# A helical minibinder against a DUF6892 protein

A tryptophan projects from one helix of the target, a DUF6892 domain-containing protein from Streptomycetaceae. Around it lie acidic side chains, threonine-bearing strands and glycine-rich loops, which together form the site for a 63-residue minibinder. All structures and binding effects described here are computed predictions, and none has been measured.

Target sequence: MTAFRDFNFKLLVVEQLMYWDKTLTPEFSLREHMRARGVEDLDAYVEEKELEYTVLDEARAYFEALEIPAELLATVEELTFDGGHQAFMECAPVWDGEDDLFDVRSLDDLDLLPNLKLFTGARELTLTIPDAVEVLEARGIATR

Starting binder: SRRSRRLFKQFLRQTNYIIEKNEHYARRSHRRNGLDPDDPMTPENERALMADLEELIRKYRAQ

The predicted pose of the binder on its target:
């Protein structure tokens, strides 16, 4: 069972494995993905469809369908929450980081990561999950 | 202008992201080599960080 309950939590795992470790392949590029679908100018597409500050359906579908093998999930020893994540930009190409679009709303998916030892940026999670640091530390995960 | 402010905020986020990512790589490298993860970056780690920052700056200036 590798189904994620929280889409935004899944994006943190994708950031680590696809964009930092590069062990989850192929790397997703929204611009290339949309180009393959006949959208040559992603910026114009976003403006025409009034999709600023949203997760594009194409990116949501891609990452929701993305299967991450349990053996790769077991390699995740660290996660980071940072507003500059590439996974966020590949979902919402026009986004300014000033809202809650990518806030993590549940830590239930921690059960998928048996070797997680450190969560960087845990304080930012407390805006939505007030006891996030306590939950992480109760599971033996160090916080920064 | 609003566009100018947005691009600068994006540049700042990307700067923080690059720093965080390279610090992660340095910590991982240190652990694999039996060192304290918080030891200073090696020259190799520093070169990678600087290369990423230089590329970000070039992109920002071209806007």
């Amino acid at each position: 069972m590798t189904a994620f309950r929280d889409f935004n939590f899944k994006l943190l795992v994708v950031e680590q494995l696809m964009y930092w470790d590069k062990t989850l392949t192929p790397e997703f590029s929204l611009r290339e993905h949309m180009r393959a679908r006949g959208v040559e100018d992603l910026d114009a597409y976003v403006e025409e469809k009034e999709l600023e500050y949203t997760v594009l359906d194409e990116a949501r579908a891609y990452f929701e369908a993305l299967e991450i093998p349990a053996e790769l999930l077991a390699t995740v020893e660290e996660l980071t929450f940072d507003g500059g994540h590439q996974a966020f930009m590949e979902c919402a190409p026009v986004w300014d980081g000033e809202d809650d679009l990518f806030d993590v709303r549940s830590l239930d998916d921690l059960d998928l990561l048996p070797n997680l030892k450190l969560f960087t940026g845990a304080r930012e999670l407390t805006l939505t999950i007030p006891d996030a640091v306590e939950v992480l530390e109760a599971r033996g995960i160090a916080t920064r | 202008s609003r566009r100018s402010r947005r691009l600068f905020k994006q540049f700042l986020r990307q700067t923080n992201y690059i720093i965080e990512k390279n610090e992660h790589y340095a910590r991982r490298s240190h652990r694999r080599n039996g060192l304290d993860p918080d030891d200073p970056m090696t020259p190799e780690n520093e070169r990678a960080l600087m290369a990423d920052l230089e590329e970000l700056i070039r992109k920002y200036r071209a806007q």

The binder lays its first helix across target Trp20, and every mutation below falls in that helix. Each design is compared with the parent sequence, meaning the best one up to that point.

## The central tryptophan and neighboring strands

Problem: What happens when E20M and R28K are made together in the starting binder?

Solution: The predicted effect is strongly positive, and both mutations enter the parent sequence. Binder Glu20 only grazes target Trp20, Thr80 and Thr120, whereas methionine settles against Thr80, Asp82 and Thr120. Binder Lys28 keeps the salt bridge that arginine makes with target Asp21, and binder Arg13 gains a hydrogen bond to the backbone of target Gly97. Closer packing may contribute, but neither mutation is tested alone, so the credit cannot be divided.

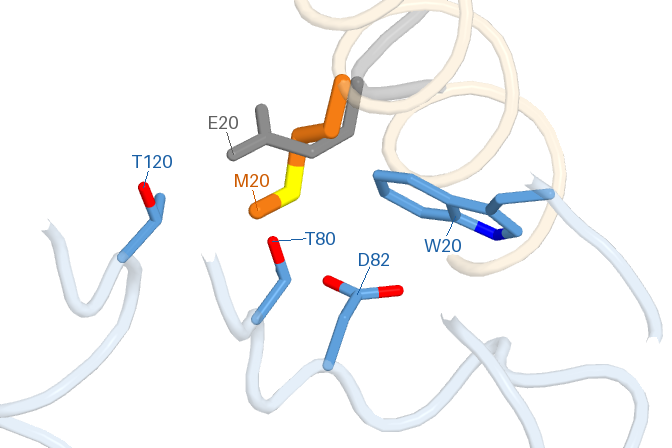
E20M beside target Trp20, Thr80, Asp82 and Thr120, with the old side chain gray, the new one orange and target residues blue. Throughout, dashed lines are the polar contacts of just the one model drawn; only those that persist from model to model count as bonds in the text.

## The two ends of the interface

Problem: How does R6N, near the start of the binder helix, affect binding?

Solution: It is computed to be unfavorable and is dropped. Binder Arg6 rests against target Tyr53, Val94 and Asp96, while asparagine makes no lasting contact. Binder Arg13 also shifts, touching target Asp96 and losing its hydrogen bond to Gly97. Asparagine is probably too short to reach this loop surface.

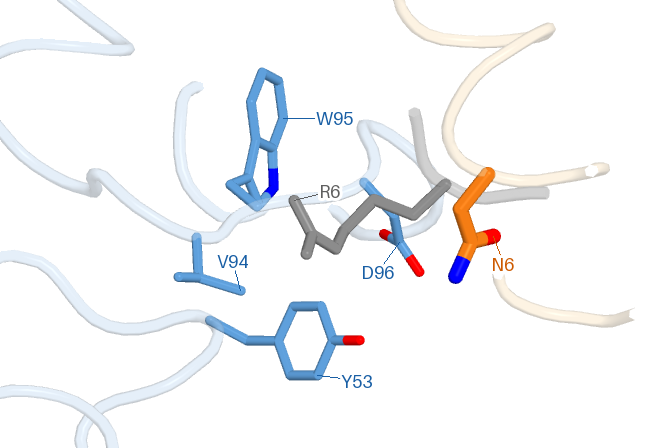
R6N with target Tyr53, Val94, Trp95 and Asp96.

Problem: What does reversing the charge with R6E do?

Solution: This design is expected to be a weaker binder, so Arg6 stays. Glutamate hydrogen-bonds to target Tyr53 but gives up arginine's packing. Binder Arg13 moves its backbone hydrogen bond from target Gly97 to Trp95 and leans on Asp96. The new polar contacts apparently cannot replace a large side chain lying across the loop.

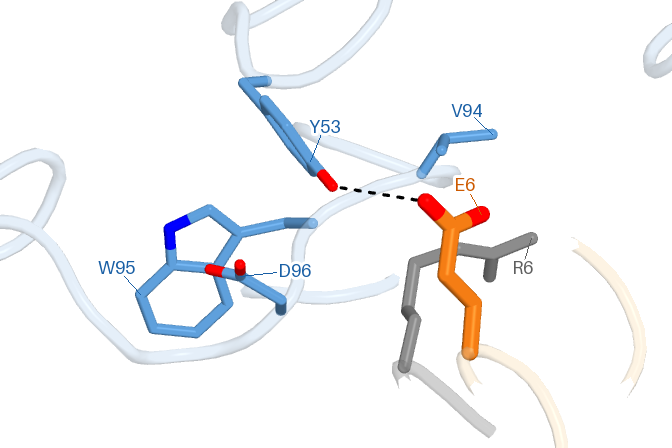
R6E near target Tyr53, Val94, Trp95 and Asp96.

Problem: Toward the other end of the helix, what follows from R27Y?

Solution: The predicted effect is strongly negative, and the parent sequence stands. Binder Arg27 forms a salt bridge with target Glu78, despite the nearby positive charge of target Arg144. Tyrosine cannot supply that pairing, which may explain the drop. However, the mutant cannot be placed reliably on the target, so its contacts are unknown.

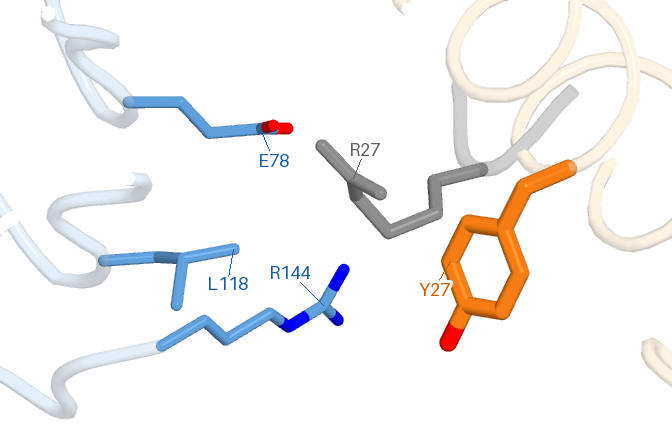
R27Y with target Glu78, Leu118 and Arg144.

Problem: One turn farther along, how does R31M fare?

Solution: Predicted binding is essentially unchanged, and the mutation is not kept. Binder Arg31 also pairs with target Glu78, and methionine finds no steady partner. This outer salt bridge seems dispensable, perhaps because binder Arg27 still serves the same carboxylate.

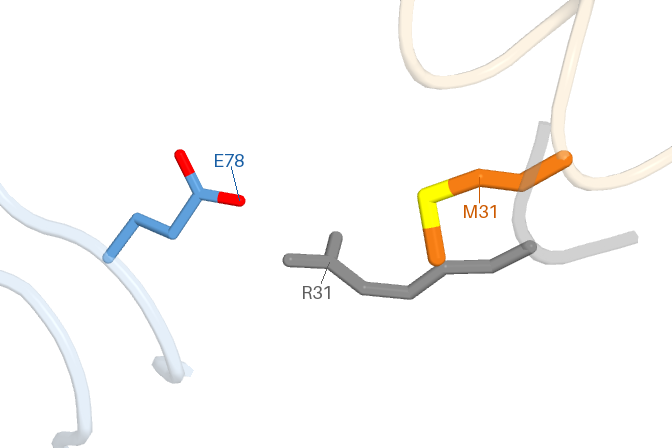
R31M beside target Glu78.

## The target loops and the tryptophan's helix

Problem: What is the effect of exchanging charge for a branched hydrocarbon with R13L?

Solution: The mutation is computed to be favorable and joins the parent sequence. Binder Arg13 lies against target Gly83 and Gly97, hydrogen-bonds to the backbone of Asp96 and Gly97, and forms a salt bridge with Glu98. Leucine simply nestles against target Gly83 and Asp96, while binder Lys9 gains contact with that aspartate. A compact nonpolar group may cover these loops at a lower cost than arginine, which must shed water and lose flexibility to make its bonds.

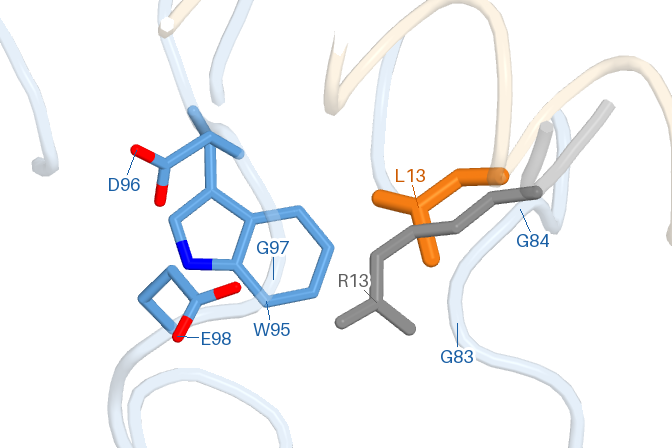
R13L among target Gly83, Gly84, Trp95, Asp96, Gly97 and Glu98.

Problem: With Leu13 in place, how does the binder respond to K21W?

Solution: It is expected to be a much weaker binder, and Lys21 is retained. Both side chains touch target Trp20, but only lysine hydrogen-bonds to the backbone of target Tyr19. Hydrogen bonds also disappear between binder His24 and target Glu78, and between binder Tyr25 and the target Trp20 backbone. The bulky indole plausibly disturbs the fit of the next helical turn.

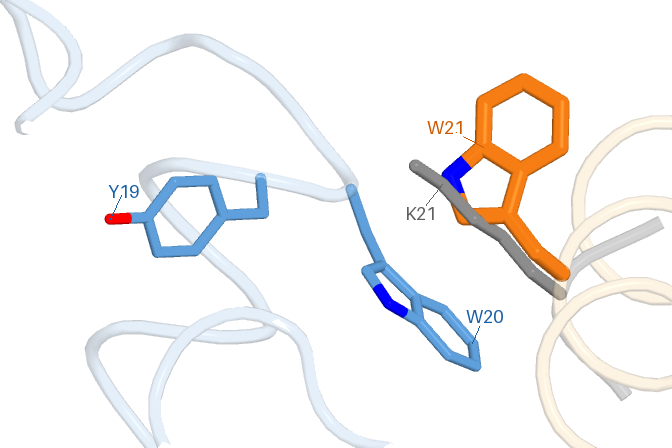
K21W beside target Tyr19 and Trp20.

Problem: What does an aromatic ring at binder position 6, R6Y, do?

Solution: The computed effect is about neutral, leaving the parent sequence as it is. Arginine here touches target Tyr53 and Val94, and tyrosine keeps the Val94 contact. Binder Gln10 additionally meets target Met89 and hydrogen-bonds to the Pro93 backbone. Taken with R6N and R6E, this suggests that reaching Val94 matters more than carrying a positive charge.

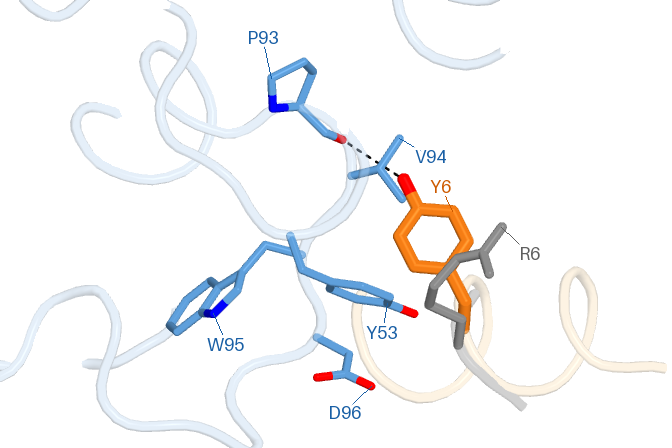
R6Y with target Tyr53, Pro93, Val94, Trp95 and Asp96.

Problem: Y25F removes a hydroxyl group from the binder. What is the result?

Solution: Binding is expected to stay about the same, and Tyr25 remains. The hydrogen bond to the backbone of target Trp20 is lost, but phenylalanine lies against that tryptophan, and binder Gln10 picks up contact with target Asp96. The ring appears sufficient, so losing this same bond is unlikely to explain K21W on its own.

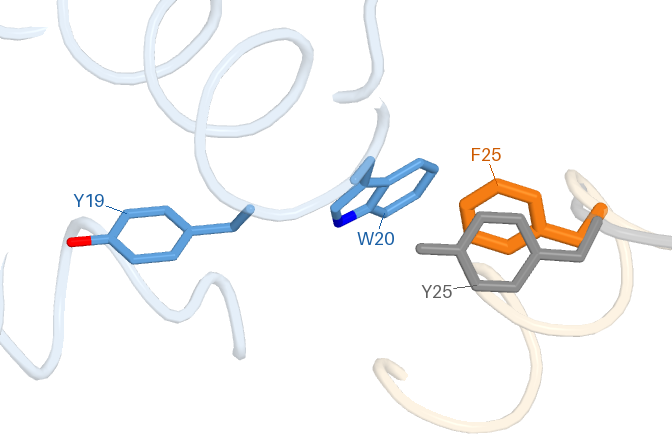
Y25F next to target Tyr19 and Trp20.

## The acidic residues around the center

Problem: How does R27Y fare now that the parent sequence carries Leu13?

Solution: It is computed to be unfavorable and is again set aside. Tyrosine makes no persistent target contact, so the salt bridge from binder position 27 to target Glu78 is gone. Binder Arg31 loses its bridge to Glu78 as well. The contrast with R31M suggests that Arg27 is the more important member of this pair.

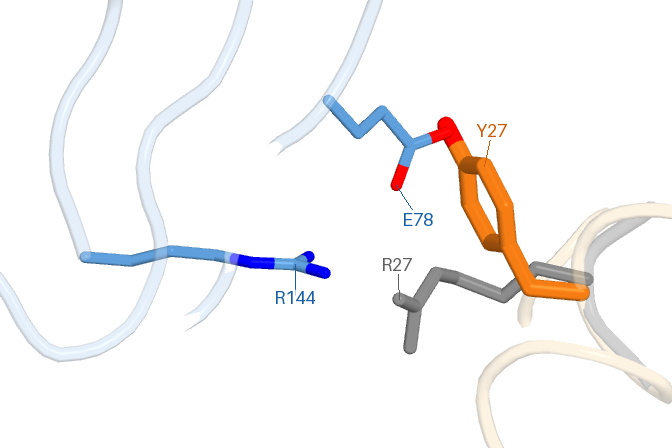
R27Y with target Glu78 and Arg144.

Problem: What happens with N16G, in the middle of the binder helix?

Solution: The predicted effect is negative, so Asn16 stays. Its amide hydrogen-bonds to target Asp82, whereas glycine has no side chain and holds no contact. Glycine also tends to destabilize helices, and either effect could account for the result.

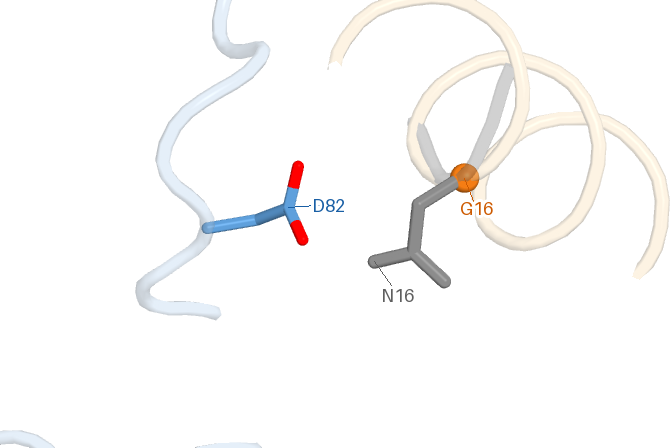
N16G beside target Asp82.

Problem: How does swapping one ring for another, H24Y, change the design?

Solution: The design is expected to be a stronger binder and becomes the parent sequence. Binder His24 touches target Trp20 and Glu78 and hydrogen-bonds to the latter. Tyrosine gives up that bond but keeps the packing, extends it to target Gln16, and hydrogen-bonds to target Gln16 and Asp21. Binder Met20 also picks up contact with target Thr120. The longer side chain seems to span the gap between the target's strand and helix, bringing its hydroxyl within reach of polar partners.

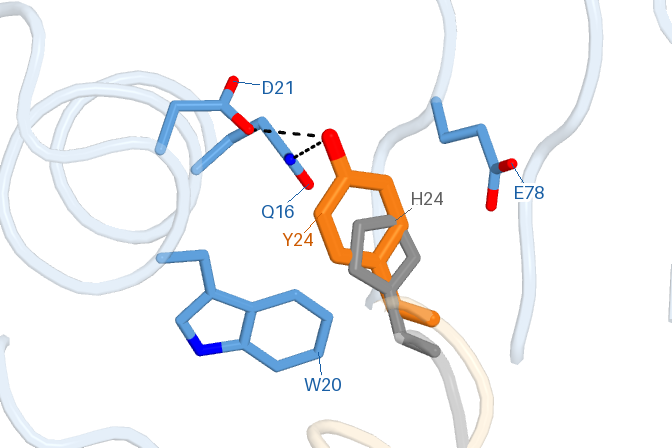
H24Y among target Gln16, Trp20, Asp21 and Glu78.

## Along the binder's contact face

Problem: What does replacing a ring with a small amide, Y17N, do?

Solution: Little change is predicted, and the mutation is not adopted. Binder Tyr17 hydrogen-bonds to target Glu15 and Trp20 and lies against both, as well as Gly84 and His85. Asparagine keeps the Gly84 contact and bonds instead to target Asp82 and His85. Binder Leu13 loses touch with target Asp96, and binder Lys21 loses its bond to target Tyr19. The new hydrogen bonds may offset these losses.

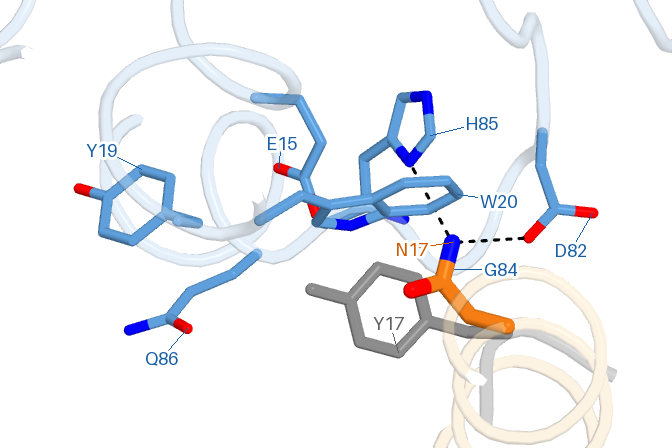
Y17N with target Glu15, Tyr19, Trp20, Asp82, Gly84, His85 and Gln86.

Problem: What follows when M20D places an acid in the binder helix?

Solution: The mutation is computed to be roughly neutral, and Met20 remains. Aspartate keeps methionine's contact with target Thr80, loses its packing with Asp82 and Thr120, and brings a negative charge close to Asp82. Binder Arg27 gains contact with target Leu118. These contacts do not readily explain the tolerance, which cautions against crediting the first design's gain to methionine alone.

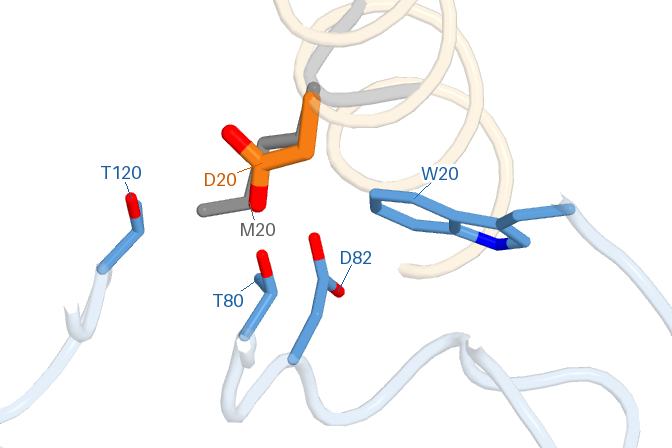
M20D near target Trp20, Thr80, Asp82 and Thr120.

Problem: How does K21Y compare with the parent sequence?

Solution: Its predicted effect is negative, and it is discarded. Tyrosine still touches target Trp20 but lacks lysine's bond to the Tyr19 backbone. Binder Met20 loses its packing with target Thr120, binder Tyr24 its packing with target Gln16, and binder Tyr25 its bond to target Trp20. As with tryptophan, a ring here seems to unsettle its neighbors.

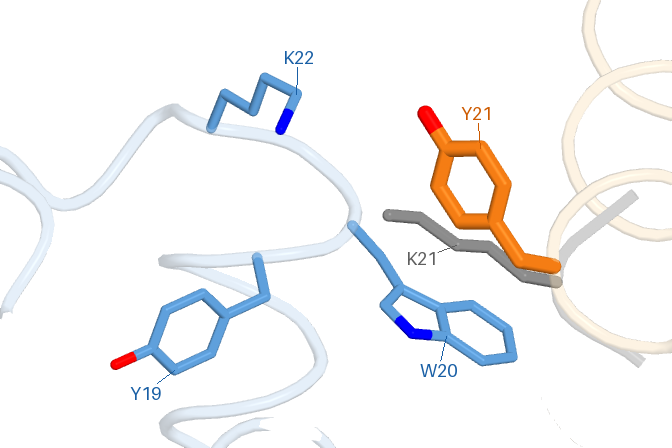
K21Y with target Tyr19, Trp20 and Lys22.

Problem: What is the combined effect of L13R and R27I?

Solution: The pair is computed to be highly unfavorable, and neither is kept. It removes both the leucine lying against target Gly83 and Asp96 and the arginine at position 27 that pairs with target Glu78. No trustworthy bound structure emerges to show new contacts. Earlier designs suggest that each mutation could hurt, but their shares cannot be separated.

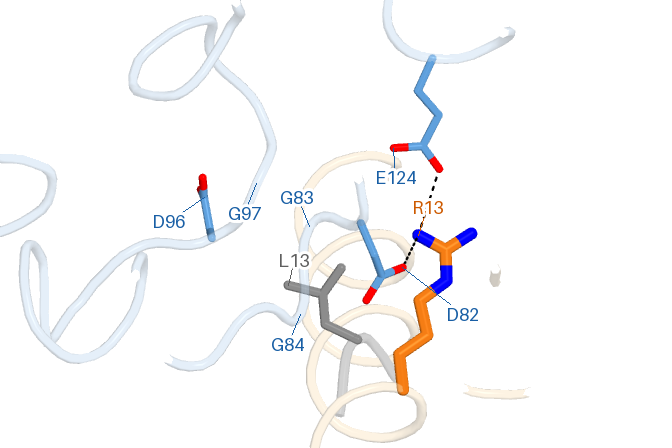
L13R with target Asp82, Gly83, Gly84, Asp96, Gly97 and Glu124.

Problem: What does K21W do in a parent sequence containing Tyr24?

Solution: The predicted effect is strongly negative, so binder Lys21 stays, touching target Trp20 and bonding to the Tyr19 backbone. The mutant's placement is too uncertain for its contacts to be read. Still, every aromatic replacement tried here lowers predicted binding, consistent with a position suited to a slender, flexible side chain.

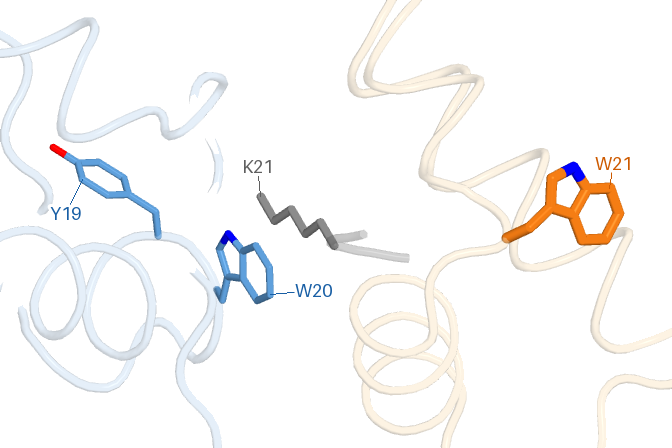
K21W laid onto the earlier design's pose, with target Tyr19 and Trp20.

Problem: How does a polar ring at binder position 20, M20H, fare?

Solution: The design is expected to bind about as well as the parent sequence, which is retained. Like methionine, histidine covers target Thr80, Asp82 and Thr120, and it adds a hydrogen bond to Asp82. That aspartate gains a bond to the backbone of binder Tyr17 but loses its bond to binder Asn16. Binder Arg27 meets target Leu118, while binder Tyr25 loses its packing with target Trp20. The gains and losses appear to cancel.

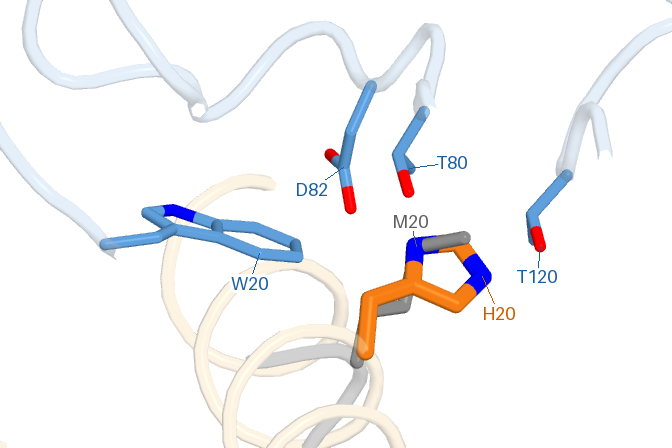
M20H beside target Trp20, Thr80, Asp82 and Thr120.

Problem: What happens when Y17K adds a positive charge to the binder?

Solution: No clear change is predicted, and Tyr17 stays. Lysine replaces tyrosine's hydrogen bonds to target Glu15 and Trp20 with a salt bridge to Glu15, while its chain runs along Trp20, Gly84 and His85. This position seems to accept quite different shapes that can each find a polar partner.

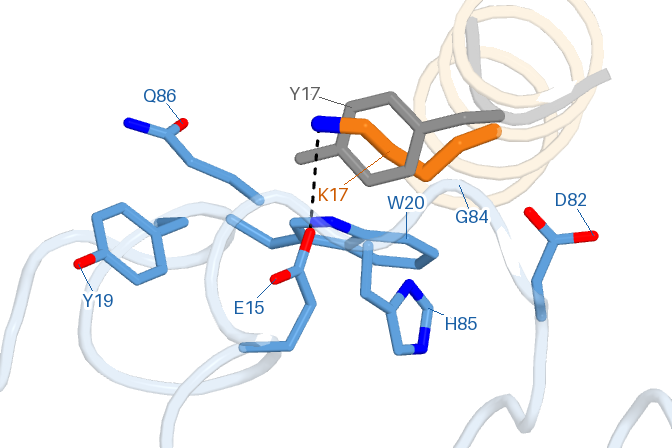
Y17K among target Glu15, Tyr19, Trp20, Asp82, Gly84, His85 and Gln86.

## The whole interface

The best design overall carries R13L, E20M, H24Y and R28K, and it is expected to be a much stronger binder than the starting sequence.

Its sequence: SRRSRRLFKQFLLQTNYIIMKNEYYARKSHRRNGLDPDDPMTPENERALMADLEELIRKYRAQ

Its interface is predicted with confidence. Alongside the contacts of the mutated positions, binder Lys9 lies against target Asp96 and Glu98, and binder Gln10 hydrogen-bonds to the backbone of target Trp95. Asp38, in a binder loop, forms a salt bridge with target Arg144.

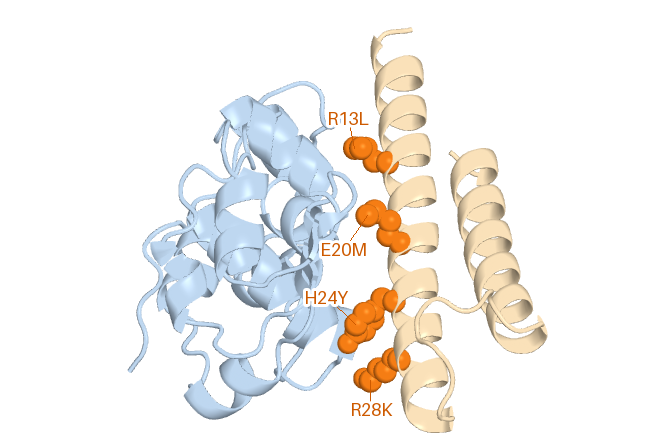
The whole final complex, with the target pale blue, the binder pale orange and side chains that differ from the start as orange spheres.

For this target, the predictions favor a helix that surrounds Trp20 and offers polar partners to the nearby acids. At the center, they favor binder Tyr24 reaching target Gln16 and Asp21, a slender Lys21 beside target Trp20, and Asn16 facing target Asp82. Toward the target loops, they prefer nonpolar leucine to arginine at binder position 13, and a large side chain, arginine or tyrosine, at position 6. At the other end, they favor binder Arg27 paired with target Glu78.

Binder Met20 and Lys28 are favored as a pair, although position 20 also accepts aspartate or histidine. There is similar latitude for asparagine or lysine at 17, phenylalanine at 25 and methionine at 31. The predictions argue against asparagine or glutamate at 6, glycine at 16, aromatic rings at 21 and giving up the arginine at 27.